Client: Which surface of the target does this nanobody cover?

The target is the Klebsiella pilus assembly protein PilZ: MQVVQRRRDPRFRLRHEHDFYCRGRHKNGENYLFDIKDISDGGCALMTRTPNLKFLSHNALLKNAVLMLAEYGEITIDLVVKNVIVITLDDANEESESYYQISCQFKFRHLDDQRRIEKILLDLILEAKRKKRI

The starting binder is: EVQLLESGGGLVQPGGSLRLSCAASGFPFKYAVMSWVRQAPGKGPEWVSAISGDGGFTDYADSVKGRFTISRDNSKNTLYLQMNSLRAEDTAVYYCAKTSFARSPYPKYRGQGTLVTVSS

Predicted starting complex, target first:
Amino acid sequence: MQVVQRRRDPRFRLRHEHDFYCRGRHKNGENYLFDIKDISDGGCALMTRTPNLKFLSHNALLKNAVLMLAEYGEITIDLVVKNVIVITLDDANEESESYYQISCQFKFRHLDDQRRIEKILLDLILEAKRKKRI
Amino acid sequence: EVQLLESGGGLVQPGGSLRLSCAASGFPFKYAVMSWVRQAPGKGPEWVSAISGDGGFTDYADSVKGRFTISRDNSKNTLYLQMNSLRAEDTAVYYCAKTSFARSPYPKYRGQGTLVTVSS
Repeated sequence: MQVVQRRRDPRFRLRHEHDFYCRGRHKNGENYLFDIKDISDGGCALMTRTPNLKFLSHNALLKNAVLMLAEYGEITIDLVVKNVIVITLDDANEESESYYQISCQFKFRHLDDQRRIEKILLDLILEAKRKKRI
Repeated sequence: EVQLLESGGGLVQPGGSLRLSCAASGFPFKYAVMSWVRQAPGKGPEWVSAISGDGGFTDYADSVKGRFTISRDNSKNTLYLQMNSLRAEDTAVYYCAKTSFARSPYPKYRGQGTLVTVSS
């Protein structure tokens, strides 16, 4: 039985040209650096090959994570881990690549950060629509 | 388009040092996560190191930790790898890559590479 996990909020799928990533530090002092796969006004999906799974259980808190959003600046935010799954990507060369996807909800520290994310998401959506029309 | 050009490779004795450079263009370098990947003769590629766009975070493969230092100069759009205490097993073609923090040895964007040979 396969369960399709849907986020409540619309999400924008990021691509390589966006250069969005998340950095932070686990409680044991270990740094982490995750790609941001998608983003919505309520959460994000992160990607890595090398998770420290003991810190990524359901409802684990990633305190003071920093979303590095390229030209939009950075946002310090707490993330609540909701799910970790393995995604296997097959390519045309028959090589398999596997990544962990970490689904997170935002825990906003400030209402201004929520408004910033909403504005950024709208701008990303509008810019993607302009490129499509050309 | 993304353009990456590595330089600084060469022949060096074990225990020696070498500094690789990578000139980048075609994208906003200062925001990009950059990495080094290497491929030894007859082996698969190996992720070596990565650095955040602002240079505030670095990461290294265990095999090079403590010996190699990744750095960048965003004013010159240049990525660096300082390699110290070189060993024969460091012999490889080294590739500059515009990449992600997934530690992937298979970056979408990489240069032509520069050969480092460590011979005893």

Consultant: It covers a face made mostly of strands, with adjoining loops and a little helix. Every structure and every change in binding I describe is a prediction, with no measurement behind it. Residues are numbered sequentially along each chain, not by an antibody scheme. Each step makes one mutation in the template, meaning the best binder so far.

Client: Is binding impaired by methionine in place of Phe57, in CDR2?

Consultant: No, it's predicted to be preserved. Phenylalanine rests against the target's Asn31 and Leu33. Methionine keeps both and also reaches Arg23, so a flexible hydrophobic chain seems an adequate substitute for the ring. With no clear gain, the template keeps Phe57.

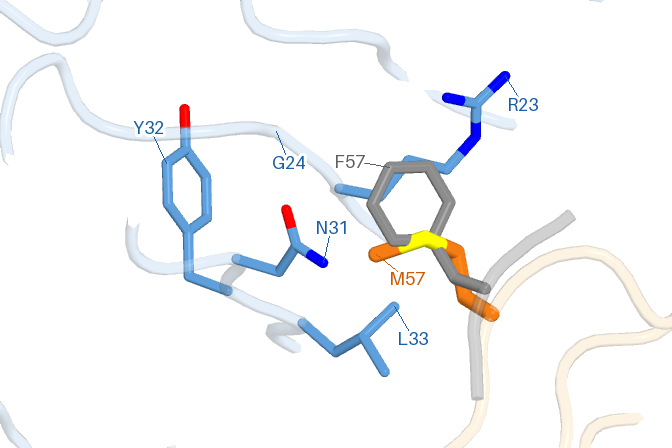
Methionine (orange) in place of Phe57 (gray), with target residues including Arg23, Asn31 and Leu33 in blue. The close-ups each come from a single predicted structure, whose polar contacts are dashed; some don't hold up in repeat predictions, and the text doesn't count them.

Client: How would binding shift if the binder took on arginine in place of Ser100, in CDR3?

Consultant: It's predicted to strengthen greatly. Serine only grazes the target's Asp35, whereas arginine lies against its His16, and binder Tyr106 gains contact with target Glu95. The longer, positive chain may suit this acidic neighborhood. Arg100 joins the template.

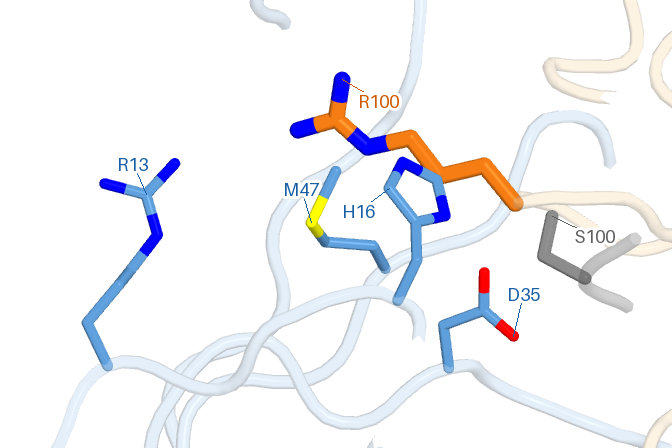
Arginine in place of Ser100, with the target's Arg13, His16, Asp35 and Met47.

Client: So if I introduce methionine in place of Asp54, in CDR2, does binding go down?

Consultant: Yes, predicted binding drops sharply. In this template, aspartate forms a salt bridge with the target's Arg23 and touches its Met68, while methionine finds no stable partner. Binder Ser52 and Gly53 also lose target Tyr21, and binder Phe57 loses target Tyr32, suggesting that the aspartate positions the whole loop. Asp54 stays.

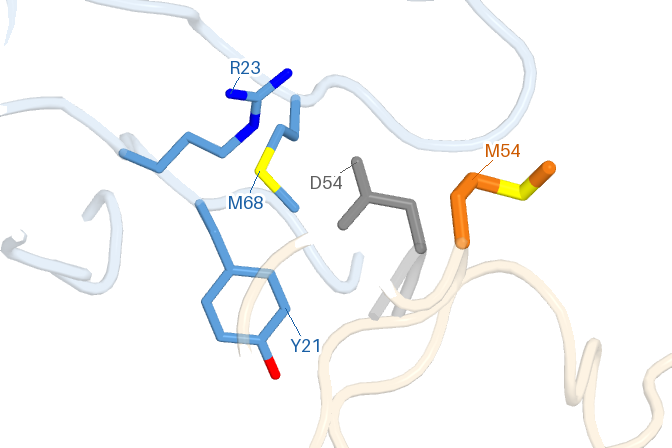
Methionine in place of Asp54, with the target's Tyr21, Arg23 and Met68.

Client: What is the expected affinity change with arginine in place of Phe57?

Consultant: A large predicted decrease. The ring lies across the target's Asn31, Tyr32 and Leu33. The arginine variant can't be placed reliably on the target, so I can only infer that this patch prefers a hydrophobic group to a positive charge. Phe57 stays.

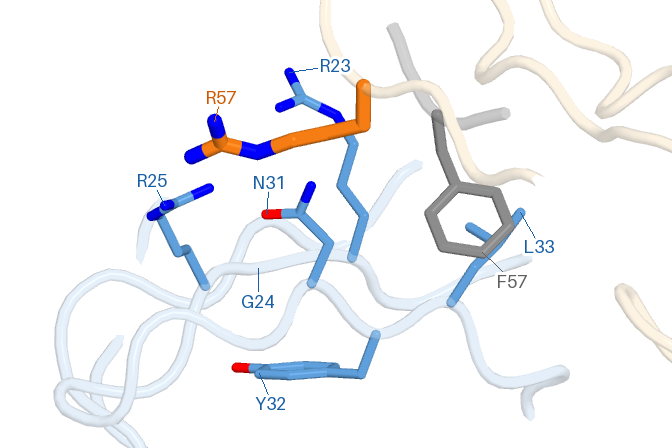
Arginine in place of Phe57, with the target's Arg23, Asn31, Tyr32 and Leu33.

Client: Is binding impaired by lysine in place of Tyr31, in CDR1?

Consultant: Yes, it's predicted to be severely impaired. Tyrosine covers the target's Ala70 and Glu71. Lysine could in principle pair with that glutamate, but no trustworthy bound arrangement emerges. The broad ring may matter more than a complementary charge, and the template keeps it.

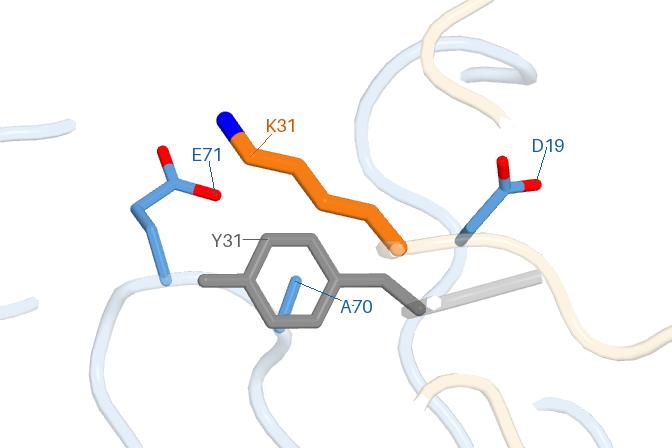
Lysine in place of Tyr31, with the target's Asp19, Ala70 and Glu71.

Client: How would binding shift with histidine in place of Tyr106, in CDR3?

Consultant: It isn't expected to shift. Tyrosine leans on the target's Glu95 and Glu97, while histidine makes a hydrogen bond to Glu97. One interaction apparently compensates for the other. Tyr106 stays.

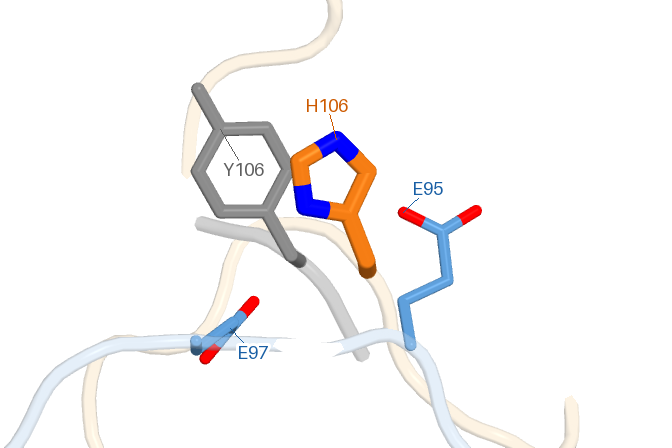
Histidine in place of Tyr106, with the target's Glu95 and Glu97.

Client: If I introduce asparagine in place of Arg100, does binding go down?

Consultant: Yes, computed binding drops steeply. Both side chains touch the target's His16, so that contact alone doesn't explain arginine's advantage. Binder Tyr106 loses target Glu95, hinting that arginine's length or charge helps hold CDR3 near that acidic loop. Arg100 stays.

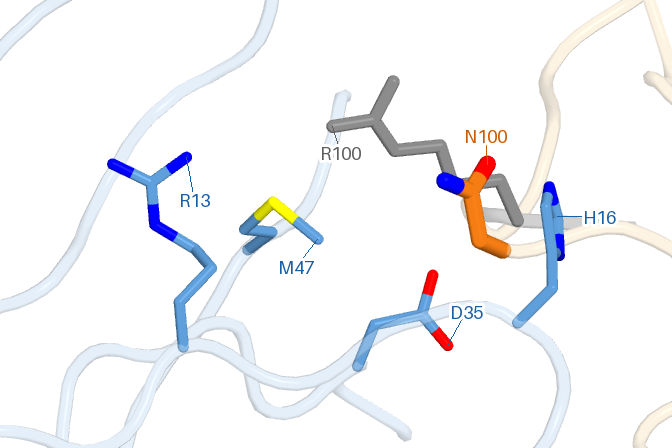
Asparagine in place of Arg100, with the target's Arg13, His16, Asp35 and Met47.

Client: What affinity change is expected for leucine in place of Tyr31?

Consultant: A large computed decrease. Leucine still meets the target's Ala70 but no longer reaches Glu71. Hydrophobicity alone seems insufficient where tyrosine spans both residues, so the template is unchanged.

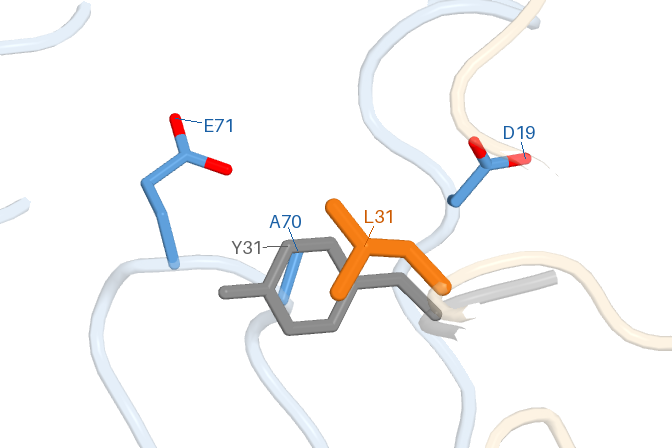
Leucine in place of Tyr31, with the target's Asp19, Ala70 and Glu71.

Client: Is binding impaired by valine in place of Gly56, in CDR2?

Consultant: Not at all; it's predicted to be enhanced. Glycine has no side chain and makes no lasting contact. Valine settles against the target's Arg23, plausibly adding nonpolar contact along the carbon stretch of that side chain. Val56 joins Arg100 in the template.

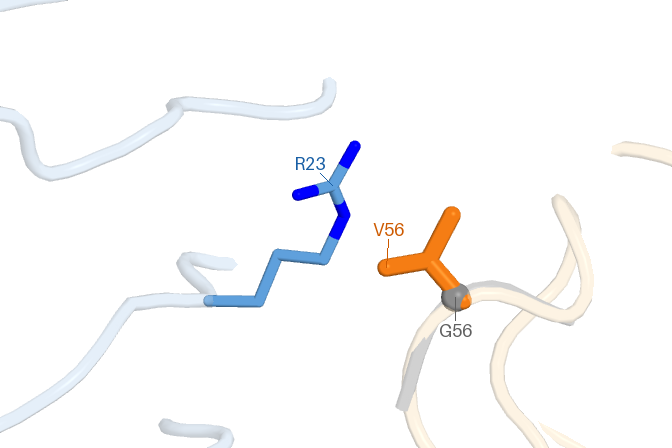
Valine in place of Gly56, with the target's Arg23.

Client: How would binding shift if the binder took on glycine in place of Arg103, in CDR3?

Consultant: It's expected to strengthen. Arginine has a backbone hydrogen bond with the target's Arg49 and touches Thr50, while glycine only brushes Arg49. But the surroundings rearrange. Binder Arg100 leaves target His16 for a salt bridge with Glu97 and a hydrogen bond to the Glu95 backbone. Binder Phe101 gains target Asp35, although binder Lys98 loses its bond to the His16 backbone. Glycine's flexibility may let CDR3 fit better overall. Gly103 enters the template.

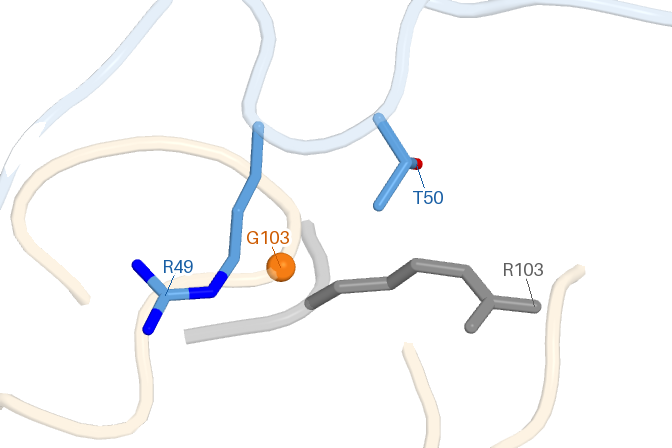
Glycine in place of Arg103, with the target's Arg49 and Thr50.

Client: So if I put glutamate in place of Arg100, does binding go down?

Consultant: Yes, modelled binding drops. Arginine now pairs with the target's Glu94 and Glu97 and bonds to the Glu95 backbone. Glutamate gives all that up, probably repelled by the acidic loop, and scarcely reaches target Asp35. Binder Lys98 and Tyr109 gain hydrogen bonds to target His16 without making up the loss. Arg100 stays.

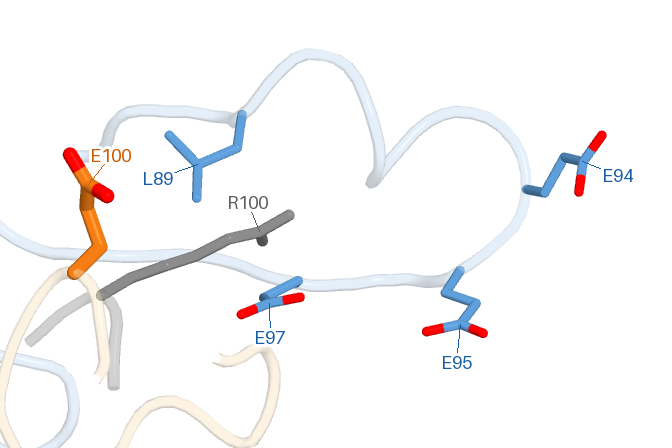
Glutamate in place of Arg100, with the target's Glu94, Glu95 and Glu97.

Client: What is the expected affinity change for tryptophan in place of Val33, in CDR1?

Consultant: A large predicted decrease. Tryptophan keeps valine's contacts with the target's Tyr21 and Leu33, and adds packing and a hydrogen bond with Asp35. However, binder Asp54 loses its backbone hydrogen bond with Tyr21. The bulky ring may push CDR2 out of position, a reminder that extra contacts needn't mean a better fit. Val33 stays.

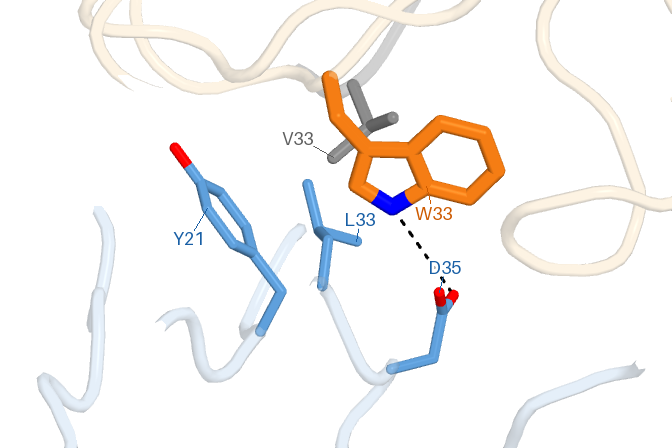
Tryptophan in place of Val33, with the target's Tyr21, Leu33 and Asp35.

Client: Is binding impaired by asparagine in place of Lys108, in CDR3?

Consultant: No, it's preserved in the prediction. Asparagine keeps lysine's contact with the target's His16 but lacks its salt bridge to Glu94. New links may compensate: binder Arg100 pairs with target Asp91, and binder Gly103 and Tyr109 hydrogen-bond with target Arg49 and His16, respectively. The template keeps Lys108.

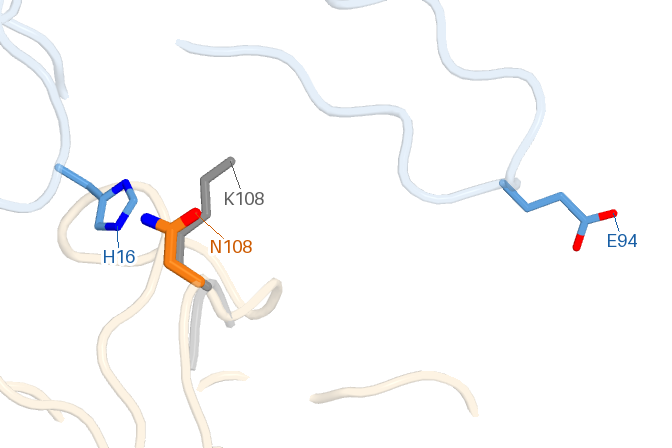
Asparagine in place of Lys108, with the target's His16 and Glu94.

Client: How would binding shift with leucine in place of Lys108?

Consultant: Predicted binding hardly moves. Leucine also rests on the target's His16 without the Glu94 salt bridge, so that bridge looks dispensable. Binder Lys98 regains its bond to the His16 backbone, while binder Arg100 loses its bond to target Glu95. The template is unchanged.

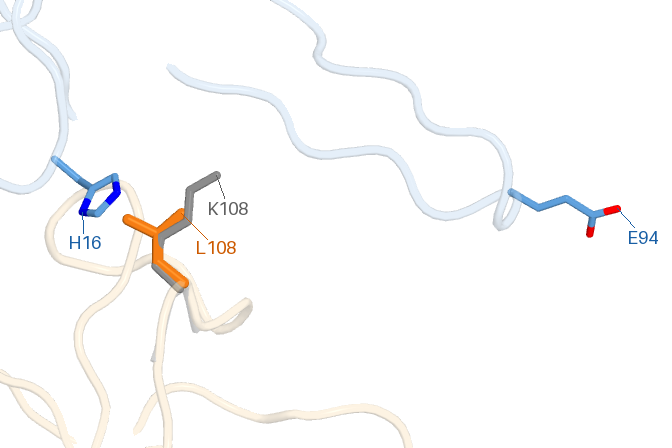
Leucine in place of Lys108, with the target's His16 and Glu94.

Client: If I introduce asparagine in place of Tyr109, in CDR3, does binding go down?

Consultant: No, it's expected to hold steady. Ring packing against the target's His16 gives way to a hydrogen bond with the same residue, and binder Gly103 gains a backbone hydrogen bond with target Arg49. It looks like an even trade, and Tyr109 stays.

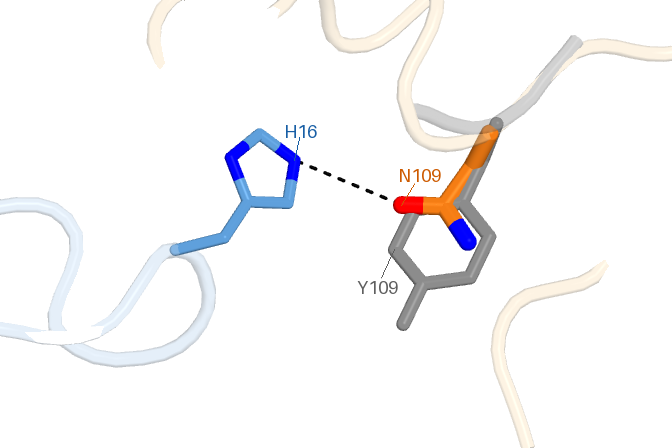
Asparagine in place of Tyr109, with the target's His16.

Client: What affinity change is expected for tyrosine in place of Phe57?

Consultant: None to speak of is predicted. Either ring covers the target's Asn31, Tyr32 and Leu33, and the added hydroxyl shows no new partner. The template keeps Phe57.

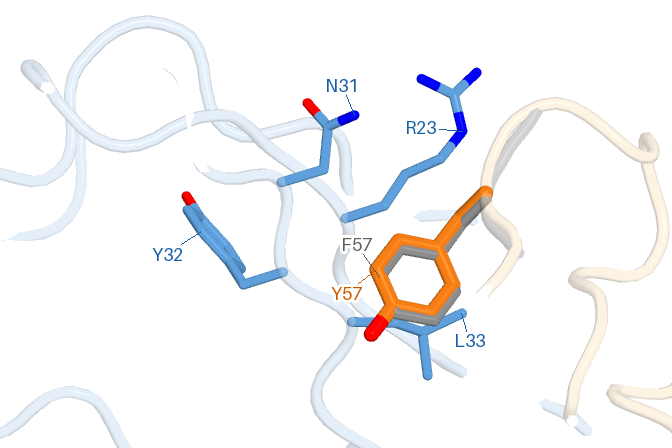
Tyrosine in place of Phe57, with the target's Arg23, Asn31, Tyr32 and Leu33.

Client: Is binding impaired by tryptophan in place of Phe101, in CDR3?

Consultant: Yes, modelled binding is heavily impaired. Phenylalanine nestles among the target's Asp35, Met47, Arg49, Glu97 and Tyr99, and tryptophan loses Arg49 and Glu97. Binder Arg100 also loses its bond to target Glu95, though binder Lys98 and Gly103 gain hydrogen bonds. The larger ring probably fits this pocket poorly. Phe101 stays.

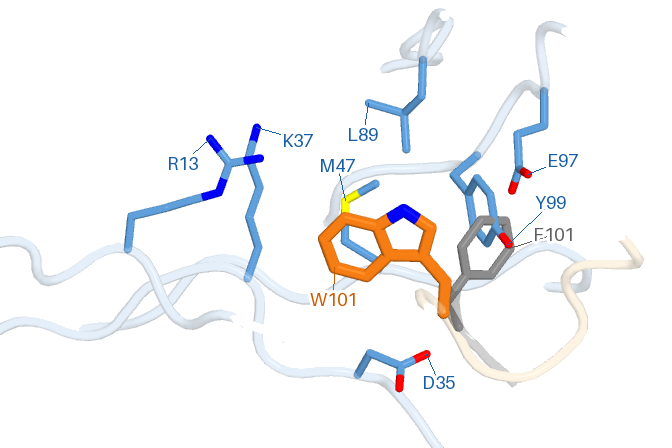
Tryptophan in place of Phe101, with the target's Asp35, Met47, Glu97 and Tyr99.

Client: Which design ranks best overall?

Consultant: The one with arginine in place of Ser100, valine in place of Gly56 and glycine in place of Arg103. It's predicted to bind far better than the start, and its interface is modelled with confidence.

Its sequence is: EVQLLESGGGLVQPGGSLRLSCAASGFPFKYAVMSWVRQAPGKGPEWVSAISGDGVFTDYADSVKGRFTISRDNSKNTLYLQMNSLRAEDTAVYYCAKTRFAGSPYPKYRGQGTLVTVSS

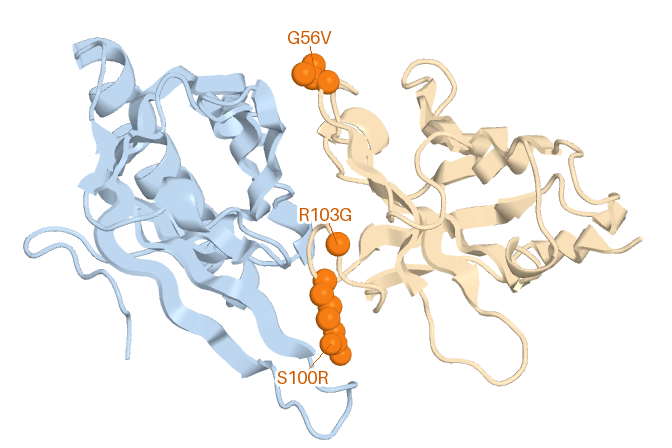
The final complex, with the target pale blue, the binder pale orange and side chains that differ from the start as orange spheres.

Client: What does this target want from a binder?

Consultant: In CDR1, the predictions favor tyrosine at 31, spanning the target's Ala70 and Glu71, and a compact valine at 33, against its Tyr21 and Leu33. In CDR2, they favor aspartate at 54 and valine at 56, both engaging target Arg23, and a largely hydrophobic residue at 57, where phenylalanine, tyrosine and methionine all serve.

In CDR3, they favor arginine at 100 facing the target's acidic loop, phenylalanine at 101 beside its Met47 and Tyr99, and glycine at 103. Binder positions 106, 108 and 109 tolerate the substitutions tried.

The predictions argue against tryptophan at 33 or 101, lysine or leucine at 31, arginine at 57, and giving up the charged side chains of Asp54 or Arg100.